Researcher: The target is a putative lipoprotein from Campylobacter: MSIYKFSFKISILSAFATLFLGCFAYQPQHSSSVLFSFITPNLRISDAGFIHKYTNQTQIQIYNSGALVLNLKLAENICINGVCSDYQSFNIKYLRSTHYDEILDNIISKIPIYDGANLQKTNCGFEQNIANKMIKYEVCDNLVKFIDSKNMVKIIIRELQ

The starting design is a 63-residue minibinder: SMLEKVKAALNELLDMVMEQHANEEDPEMKMGLMGLAMYIMDLITDAQELIYEEREREAKENQ

Here is the predicted structure of the unmutated complex.
């Protein structure tokens, strides 16, 4: 029995496995097609696109008639179409309020906001009515609605099946 | 398409309502304009959903 033939087969299998691990590491953890509305006095996006979730960031790409009209990246900072800022500056400019840094990431990720303030479970998810801020937030299956009536901000995300 | 034109017109209406809201001094009228703006934003979202359904149907017909 040749020990070299056995060692050669193990070496090939190891090289093959290494290639698969490398390819796996560069793929998004989750991707979804969405109808995405982000409507404020300062921003008018309501179109179809994609949300890509990676280990340490989220990317939202929204298209109008084949043209990329929003490229939103949430990582250590937040970037709109390649222009990056800290989260507080983004929140003041686009959400028109001094929300905590993670609020947009929570909305996109279907997570309760403001530490679960006034959270009520529903048959398809949960809702939060934060009356002192005039915020209504709903997560129901594939639908997310964030409505800030005080600042005239709507974020509506419907994941497409 | 006609739905794309409808969505564009709704965006123009939203611009007009928000401009009037910014210049309005009467608190009751300002609140009413805010409510109207929020309603128009709902219509824009509904129009986009209908545009998506129309594009999906047309894509399947061309397959």
């Amino acid at each position: 029995m040749s020990i070299y033939k056995f060692s050669f087969k193990i070496s090939i299998l190891s090289a093959f496995a290494t290639l698969f691990l490398g390819c796996f590491a560069y793929q998004p953890q989750h991707s979804s097609s969405v109808l995405f509305s982000f409507i404020t006095p300062n921003l008018r996006i309501s179109d179809a696109g994609f949300i890509h979730k990676y280990t340490n960031q989220t990317q939202i790409q929204i298209y109008n008639s084949g043209a990329l009209v929003l490229n939103l990246k949430l990582a250590e900072n937040i970037c709109i179409n390649g222009v990056c800022s800290d989260y507080q500056s983004f929140n003041i400019k686009y959400l028109r309020s001094t929300h905590y840094d993670e609020i947009l990431d929570n909305i996109i990720s279907k997570i309760p906001i403001y530490d679960g303030a006034n959270l009520q479970k529903t048959n398809c998810g949960f809702e939060q009515n934060i009356a002192n801020k005039m915020i209504k937030y709903e997560v129901c299956d594939n639908l997310v609605k964030f409505i800030d009536s005080k600042n005239m901000v709507k974020i509506i995300i419907r994941e497409l099946q | 398409s006609m739905l794309e034109k409808v969505k564009a017109a709704l965006n123009e209406l939203l611009d007009m309502v928000m401009e009037q809201h910014a210049n309005e001094e009467d608190p009751e009228m300002k609140m009413g304009l805010m409510g109207l703006a929020m309603y128009i934003m709902d219509l824009i979202t509904d129009a986009q959903e209908l545009i998506y359904e129309e594009r999906e149907r047309e894509a399947k017909e061309n397959q």

Where does it sit?

Modeller: Its two helices lie against the target's strands. That surface mixes hydrophobic residues, including L35, I39, M152 and I156, with charged R44, D47, K154 and R158. Structures and outcomes alike come from comparing computed complexes, and none is measured. Each step edits the best binder so far, called the reference.

Researcher: What does Y52->K do in helix 2?

Modeller: Predicted affinity is much lower. Tyrosine rests against target L35 and L160, whereas the lysine variant cannot be placed reliably. A charged, flexible chain probably covers those leucines poorly.

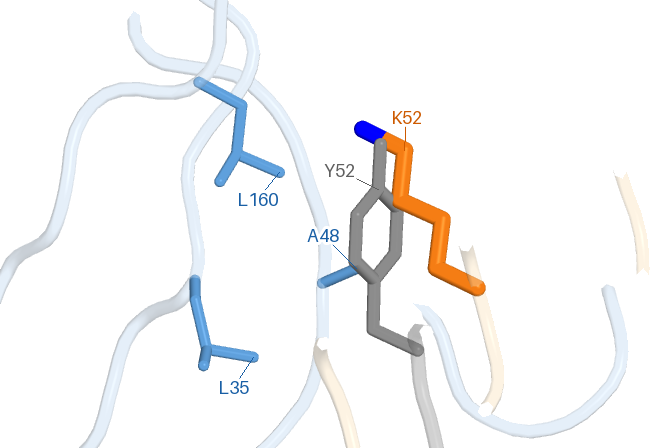
Y52->K is shown near L35, A48 and L160, with the old side chain gray, the new one orange and target residues blue. Throughout, dashed lines are the polar contacts of just the one model drawn; the text follows the consensus of the predictions, so the two can differ.

Researcher: And D42->W, on the same helix?

Modeller: It is expected to hurt greatly. Aspartate forms a salt bridge with target K154. Tryptophan replaces that charge with bulk, and the binder's position becomes uncertain.

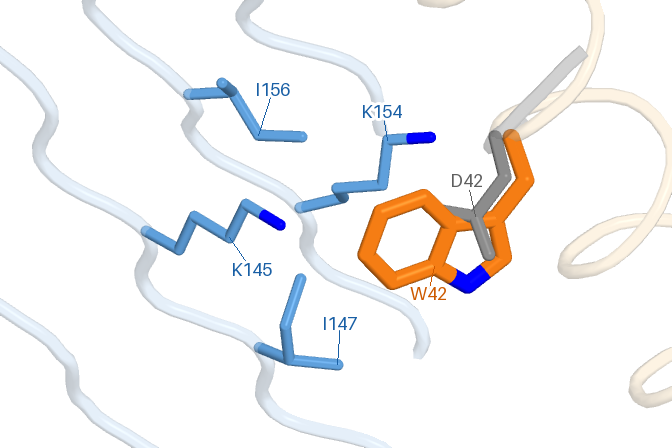
D42->W is shown with target K145, I147, K154 and I156.

Researcher: What about D42->Y?

Modeller: Predicted binding is reduced, though less severely. Again no dependable arrangement emerges. Tyrosine's hydroxyl presumably cannot replace a negative charge beside target K154.

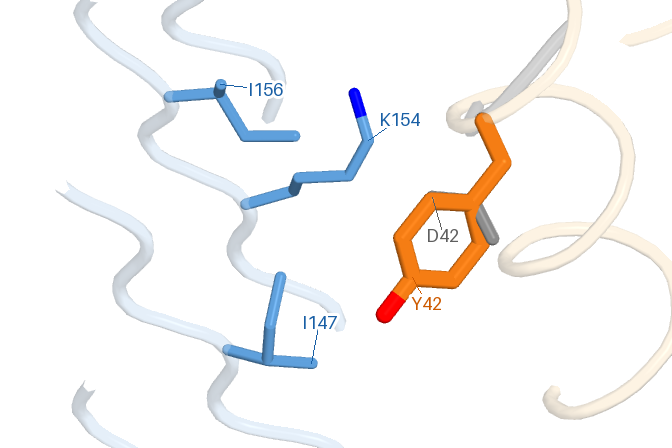
D42->Y appears beside target I147, K154 and I156.

Researcher: How does D15->M fare in helix 1?

Modeller: The modelled interaction gets much weaker. Aspartate pairs with target R44, and with neutral methionine the complex is poorly defined, which suggests this salt bridge matters too.

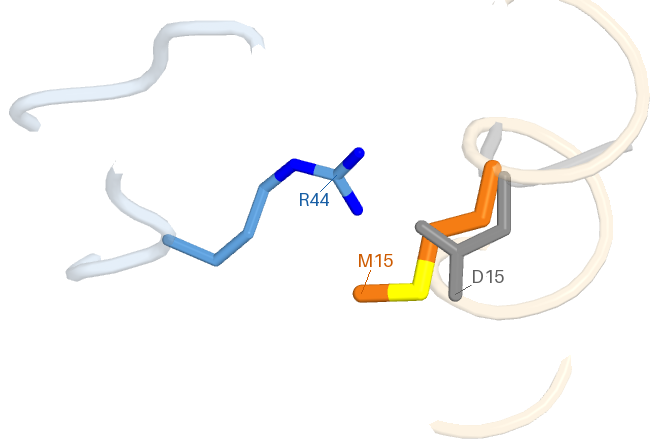
D15->M is laid onto the earlier design's pose beside target R44.

Researcher: And I44->T in helix 2?

Modeller: Predicted affinity is lower. Isoleucine lies against target I39, a hydrophobic neighbour that probably suits the smaller, polar threonine less well. The variant's placement is too uncertain to describe its contacts.

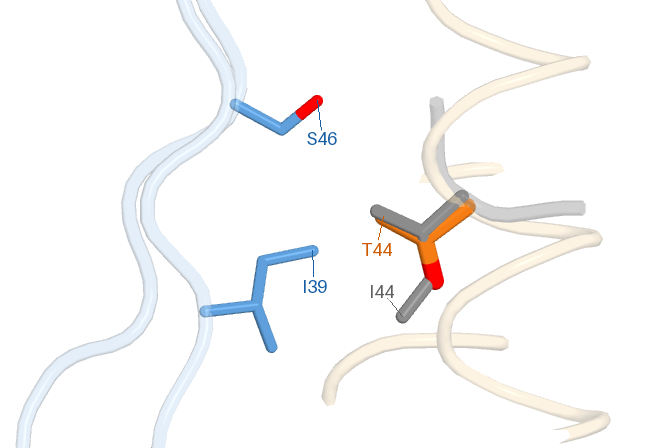
I44->T is shown with target I39 and S46.

Researcher: What happens with Q48->L, a turn further along?

Modeller: Predicted binding is greatly improved, and this becomes the reference. Leucine keeps glutamine's contacts with target S46 and D47 and also reaches target L35, while binder N11 now lies against target R44. The added hydrophobic contact plausibly explains the gain.

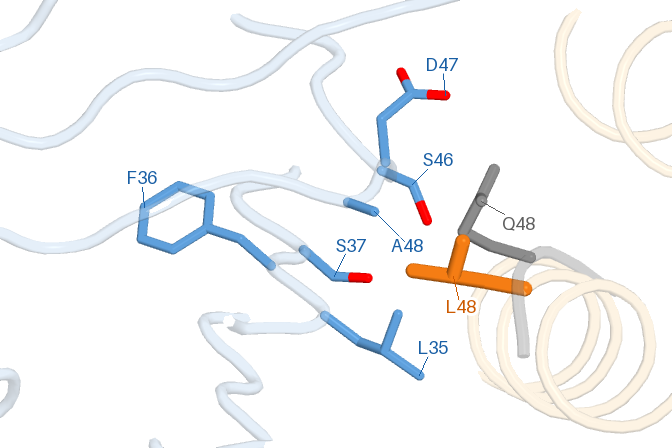
Q48->L appears among target L35, S37, S46 and D47.

Researcher: And M38->E, earlier in helix 2?

Modeller: It is predicted to weaken binding. Methionine lies against target M152 and K154, with a backbone hydrogen bond to the latter. Glutamate instead hydrogen-bonds to target S149, and binder M34 reaches target K150. These additions apparently fail to repay the lost packing.

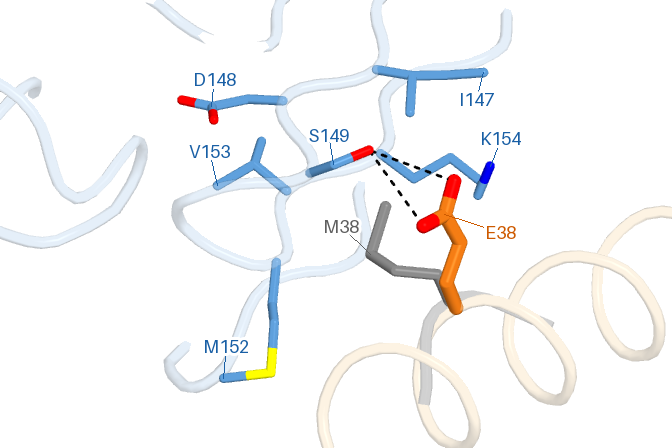
M38->E is shown with target S149, M152 and K154.

Researcher: What does D42->P do?

Modeller: Predicted affinity is far lower, and the binder has no trustworthy placement. Proline removes the salt bridge to target K154 and, lacking a backbone amide hydrogen, may also distort helix 2.

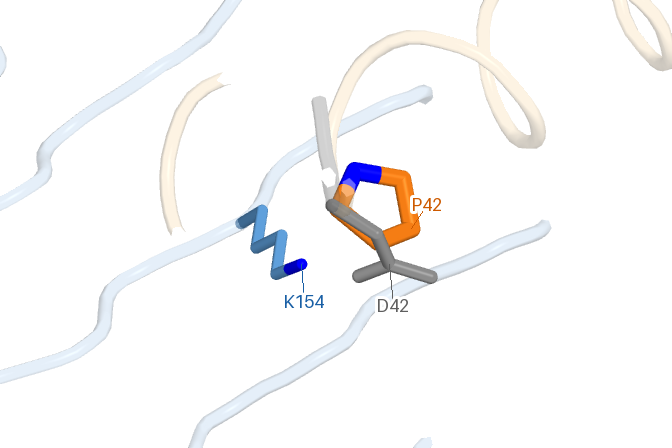
D42->P appears beside target K154.

Researcher: How about M41->W, next door?

Modeller: The modelled interaction gets much weaker. Methionine spans target I39, M152 and K154, while tryptophan meets only I39 and T40. Binder N11 also loses target R44, and binder H21 loses target M152, so the large ring may be displacing helix 1.

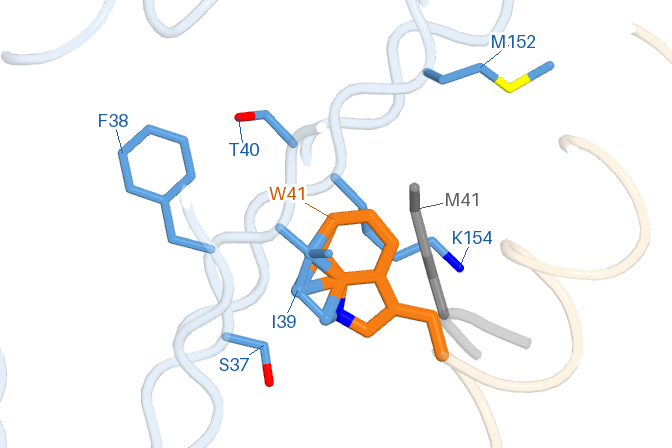
M41->W is shown among target I39, T40, M152 and K154.

Researcher: And L48->R?

Modeller: That is expected to hurt badly. Leucine fits against target L35, S46 and D47, but the arginine variant has no reliable fit. Although D47 offers an opposite charge, this spot seems to prefer a nonpolar side chain.

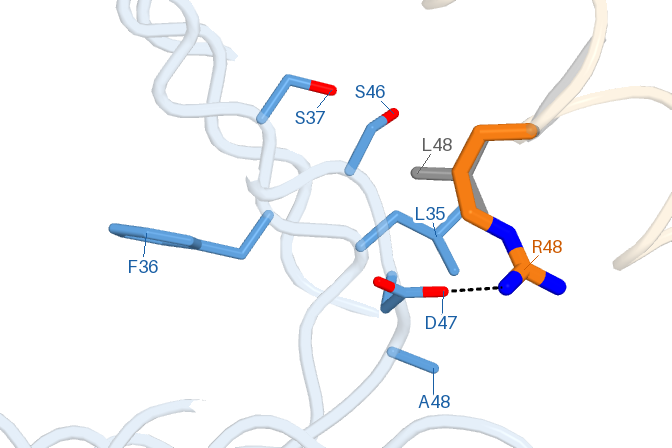
L48->R appears with target L35, S46 and D47.

Researcher: What about E49->Q, beside it?

Modeller: Predicted binding is essentially unchanged, so the reference keeps glutamate. The salt bridge and packing with target R158 give way to a hydrogen bond, and binder K7 adds packing against target S46. A neutral polar partner for R158 appears sufficient.

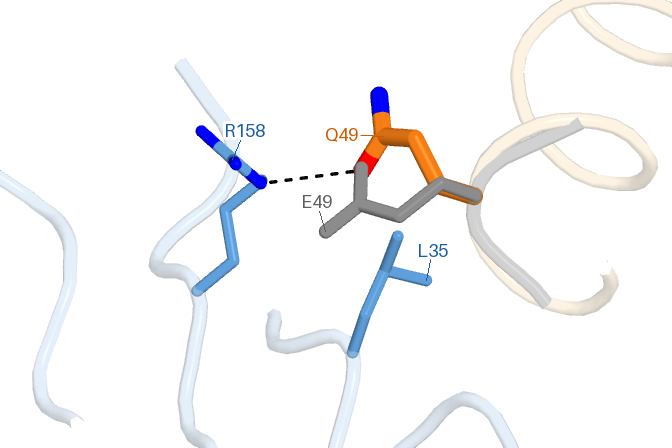
E49->Q is shown with target L35 and R158.

Researcher: How does D42->A fare?

Modeller: Predicted binding is sharply reduced. Alanine only grazes target K154, aspartate's salt-bridge partner. Binder M38 also loses its packing there, and binder N11 loses target R44. Since small, aromatic and proline replacements all fare worse, the missing charge is the likeliest shared cause.

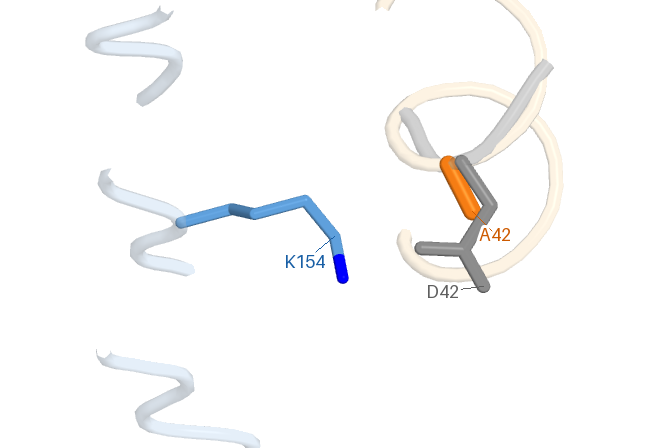
D42->A appears beside target K154.

Researcher: And T45->G, within helix 2?

Modeller: It is predicted to weaken binding greatly. Threonine hydrogen-bonds to target S37 and rests on target I156, while glycine merely brushes S37. It probably leaves a gap and may loosen the helix.

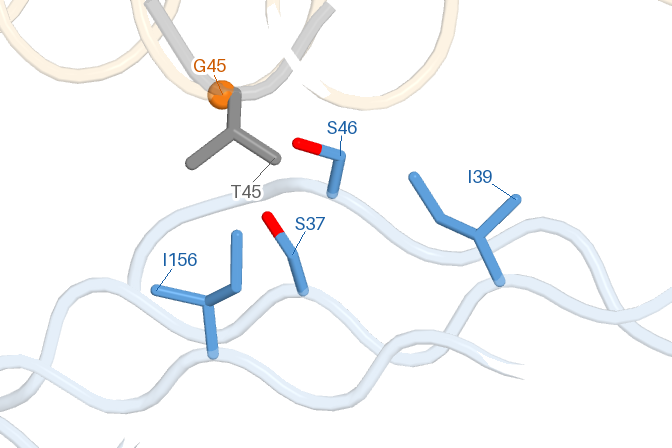
T45->G is shown with target S37, I39, S46 and I156.

Researcher: What comes of M38->Y?

Modeller: Predicted affinity is much lower. Tyrosine still lies against target K154 but loses the backbone hydrogen bond and the contact with target M152. A rigid ring may be unable to follow this surface as methionine does.

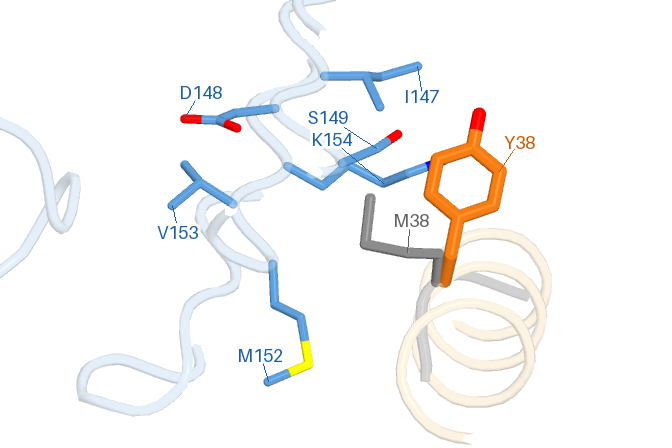
M38->Y appears among target S149, M152 and K154.

Researcher: And L48->V?

Modeller: The modelled interaction gets weaker. Valine retains target L35 and S46 but misses D47. Binder N11 loses target R44, although binder E49 gains target L35. Leucine's reach seems to matter along with its hydrophobicity.

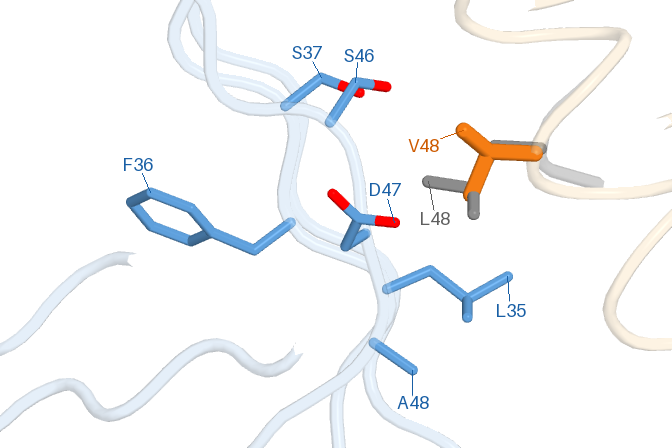
L48->V is shown with target L35, S46 and D47.

Researcher: What does T45->V do?

Modeller: Predicted affinity is higher, and V45 joins L48 in the reference. Valine stays against target I156 while giving up the hydrogen bond to target S37, and binder N11 loses target R44. Those losses do not explain the gain. Possibly a methyl is easier to bury here than threonine's hydroxyl, with the branched shape preserved.

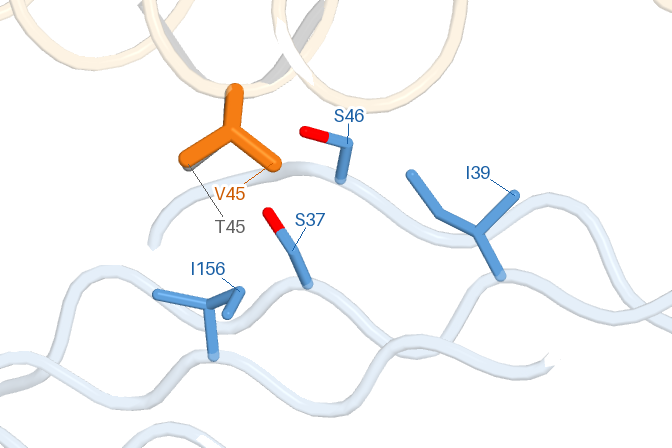
T45->V appears with target S37, I39, S46 and I156.

Researcher: How about M41->V?

Modeller: Predicted binding is greatly reduced. Valine touches target I39 and K154 but no longer M152. Binder I44 loses target I39 and binder M38 loses target S149, while helix 1 gains contacts with target S46 and R44. Together with the tryptophan step, this suggests a need for methionine's slender length.

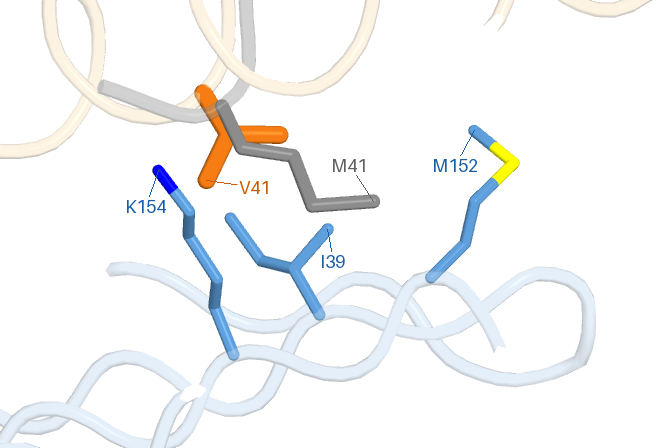
M41->V is shown with target I39, M152 and K154.

Researcher: And M34->S, early in helix 2?

Modeller: Predicted affinity stays about the same, and the reference keeps methionine. Serine still contacts target M152, though binder M38 loses target S149. A long side chain seems dispensable here.

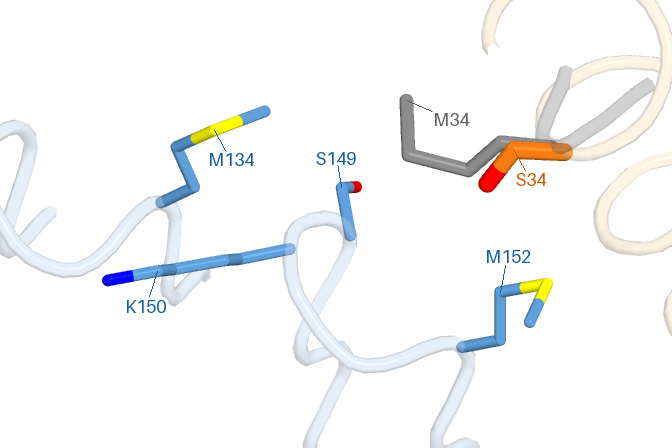
M34->S appears near target M134, S149, K150 and M152.

Researcher: What happens with K7->N in helix 1?

Modeller: The modelled interaction gets far weaker. Lysine forms a salt bridge with target D47 and hydrogen-bonds to the backbone of target S46. Asparagine makes no lasting contact, probably because it is shorter and neutral. Binder M38 also loses target S149, and new hydrogen bonds from binder N11 to target R44 do not compensate.

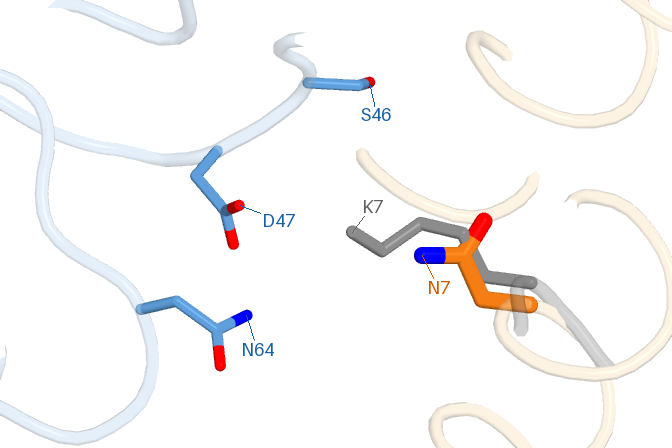
K7->N is shown with target S46, D47 and N64.

Researcher: Which design comes out best?

Modeller: The one carrying Q48->L and T45->V, with a confidently modelled interface and much higher predicted affinity than the start: SMLEKVKAALNELLDMVMEQHANEEDPEMKMGLMGLAMYIMDLIVDALELIYEEREREAKENQ

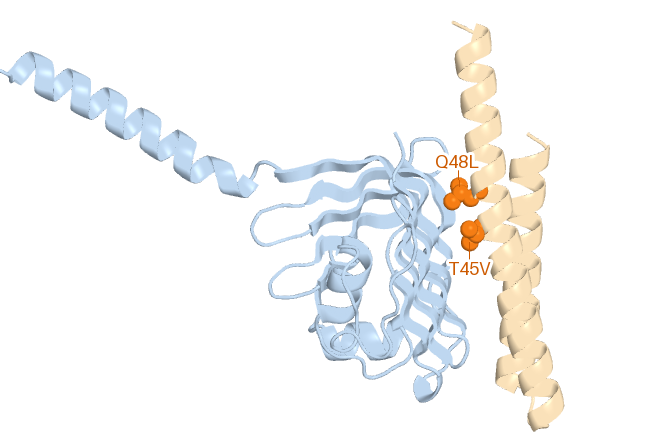
The whole final complex shows the target in pale blue, the binder in pale orange and its edited side chains, L48 and V45, as orange spheres.

Researcher: So what does this target want from a binder?

Modeller: The predictions favor a closely fitted hydrophobic face on helix 2. That means flexible methionines at 38 and 41 against target M152 and K154, isoleucine at 44 on target I39, valine at 45 on target I156, leucine at 48 reaching target L35, and tyrosine at 52 over target L35 and L160. They also favor complementary charges, with binder K7, D15 and D42 facing target D47, R44 and K154 respectively. Binder position 34 tolerates serine, and 49 tolerates glutamine. The predictions argue against removing those key salt bridges, putting charges on the hydrophobic face, shortening its side chains, or replacing its central methionines with large rings.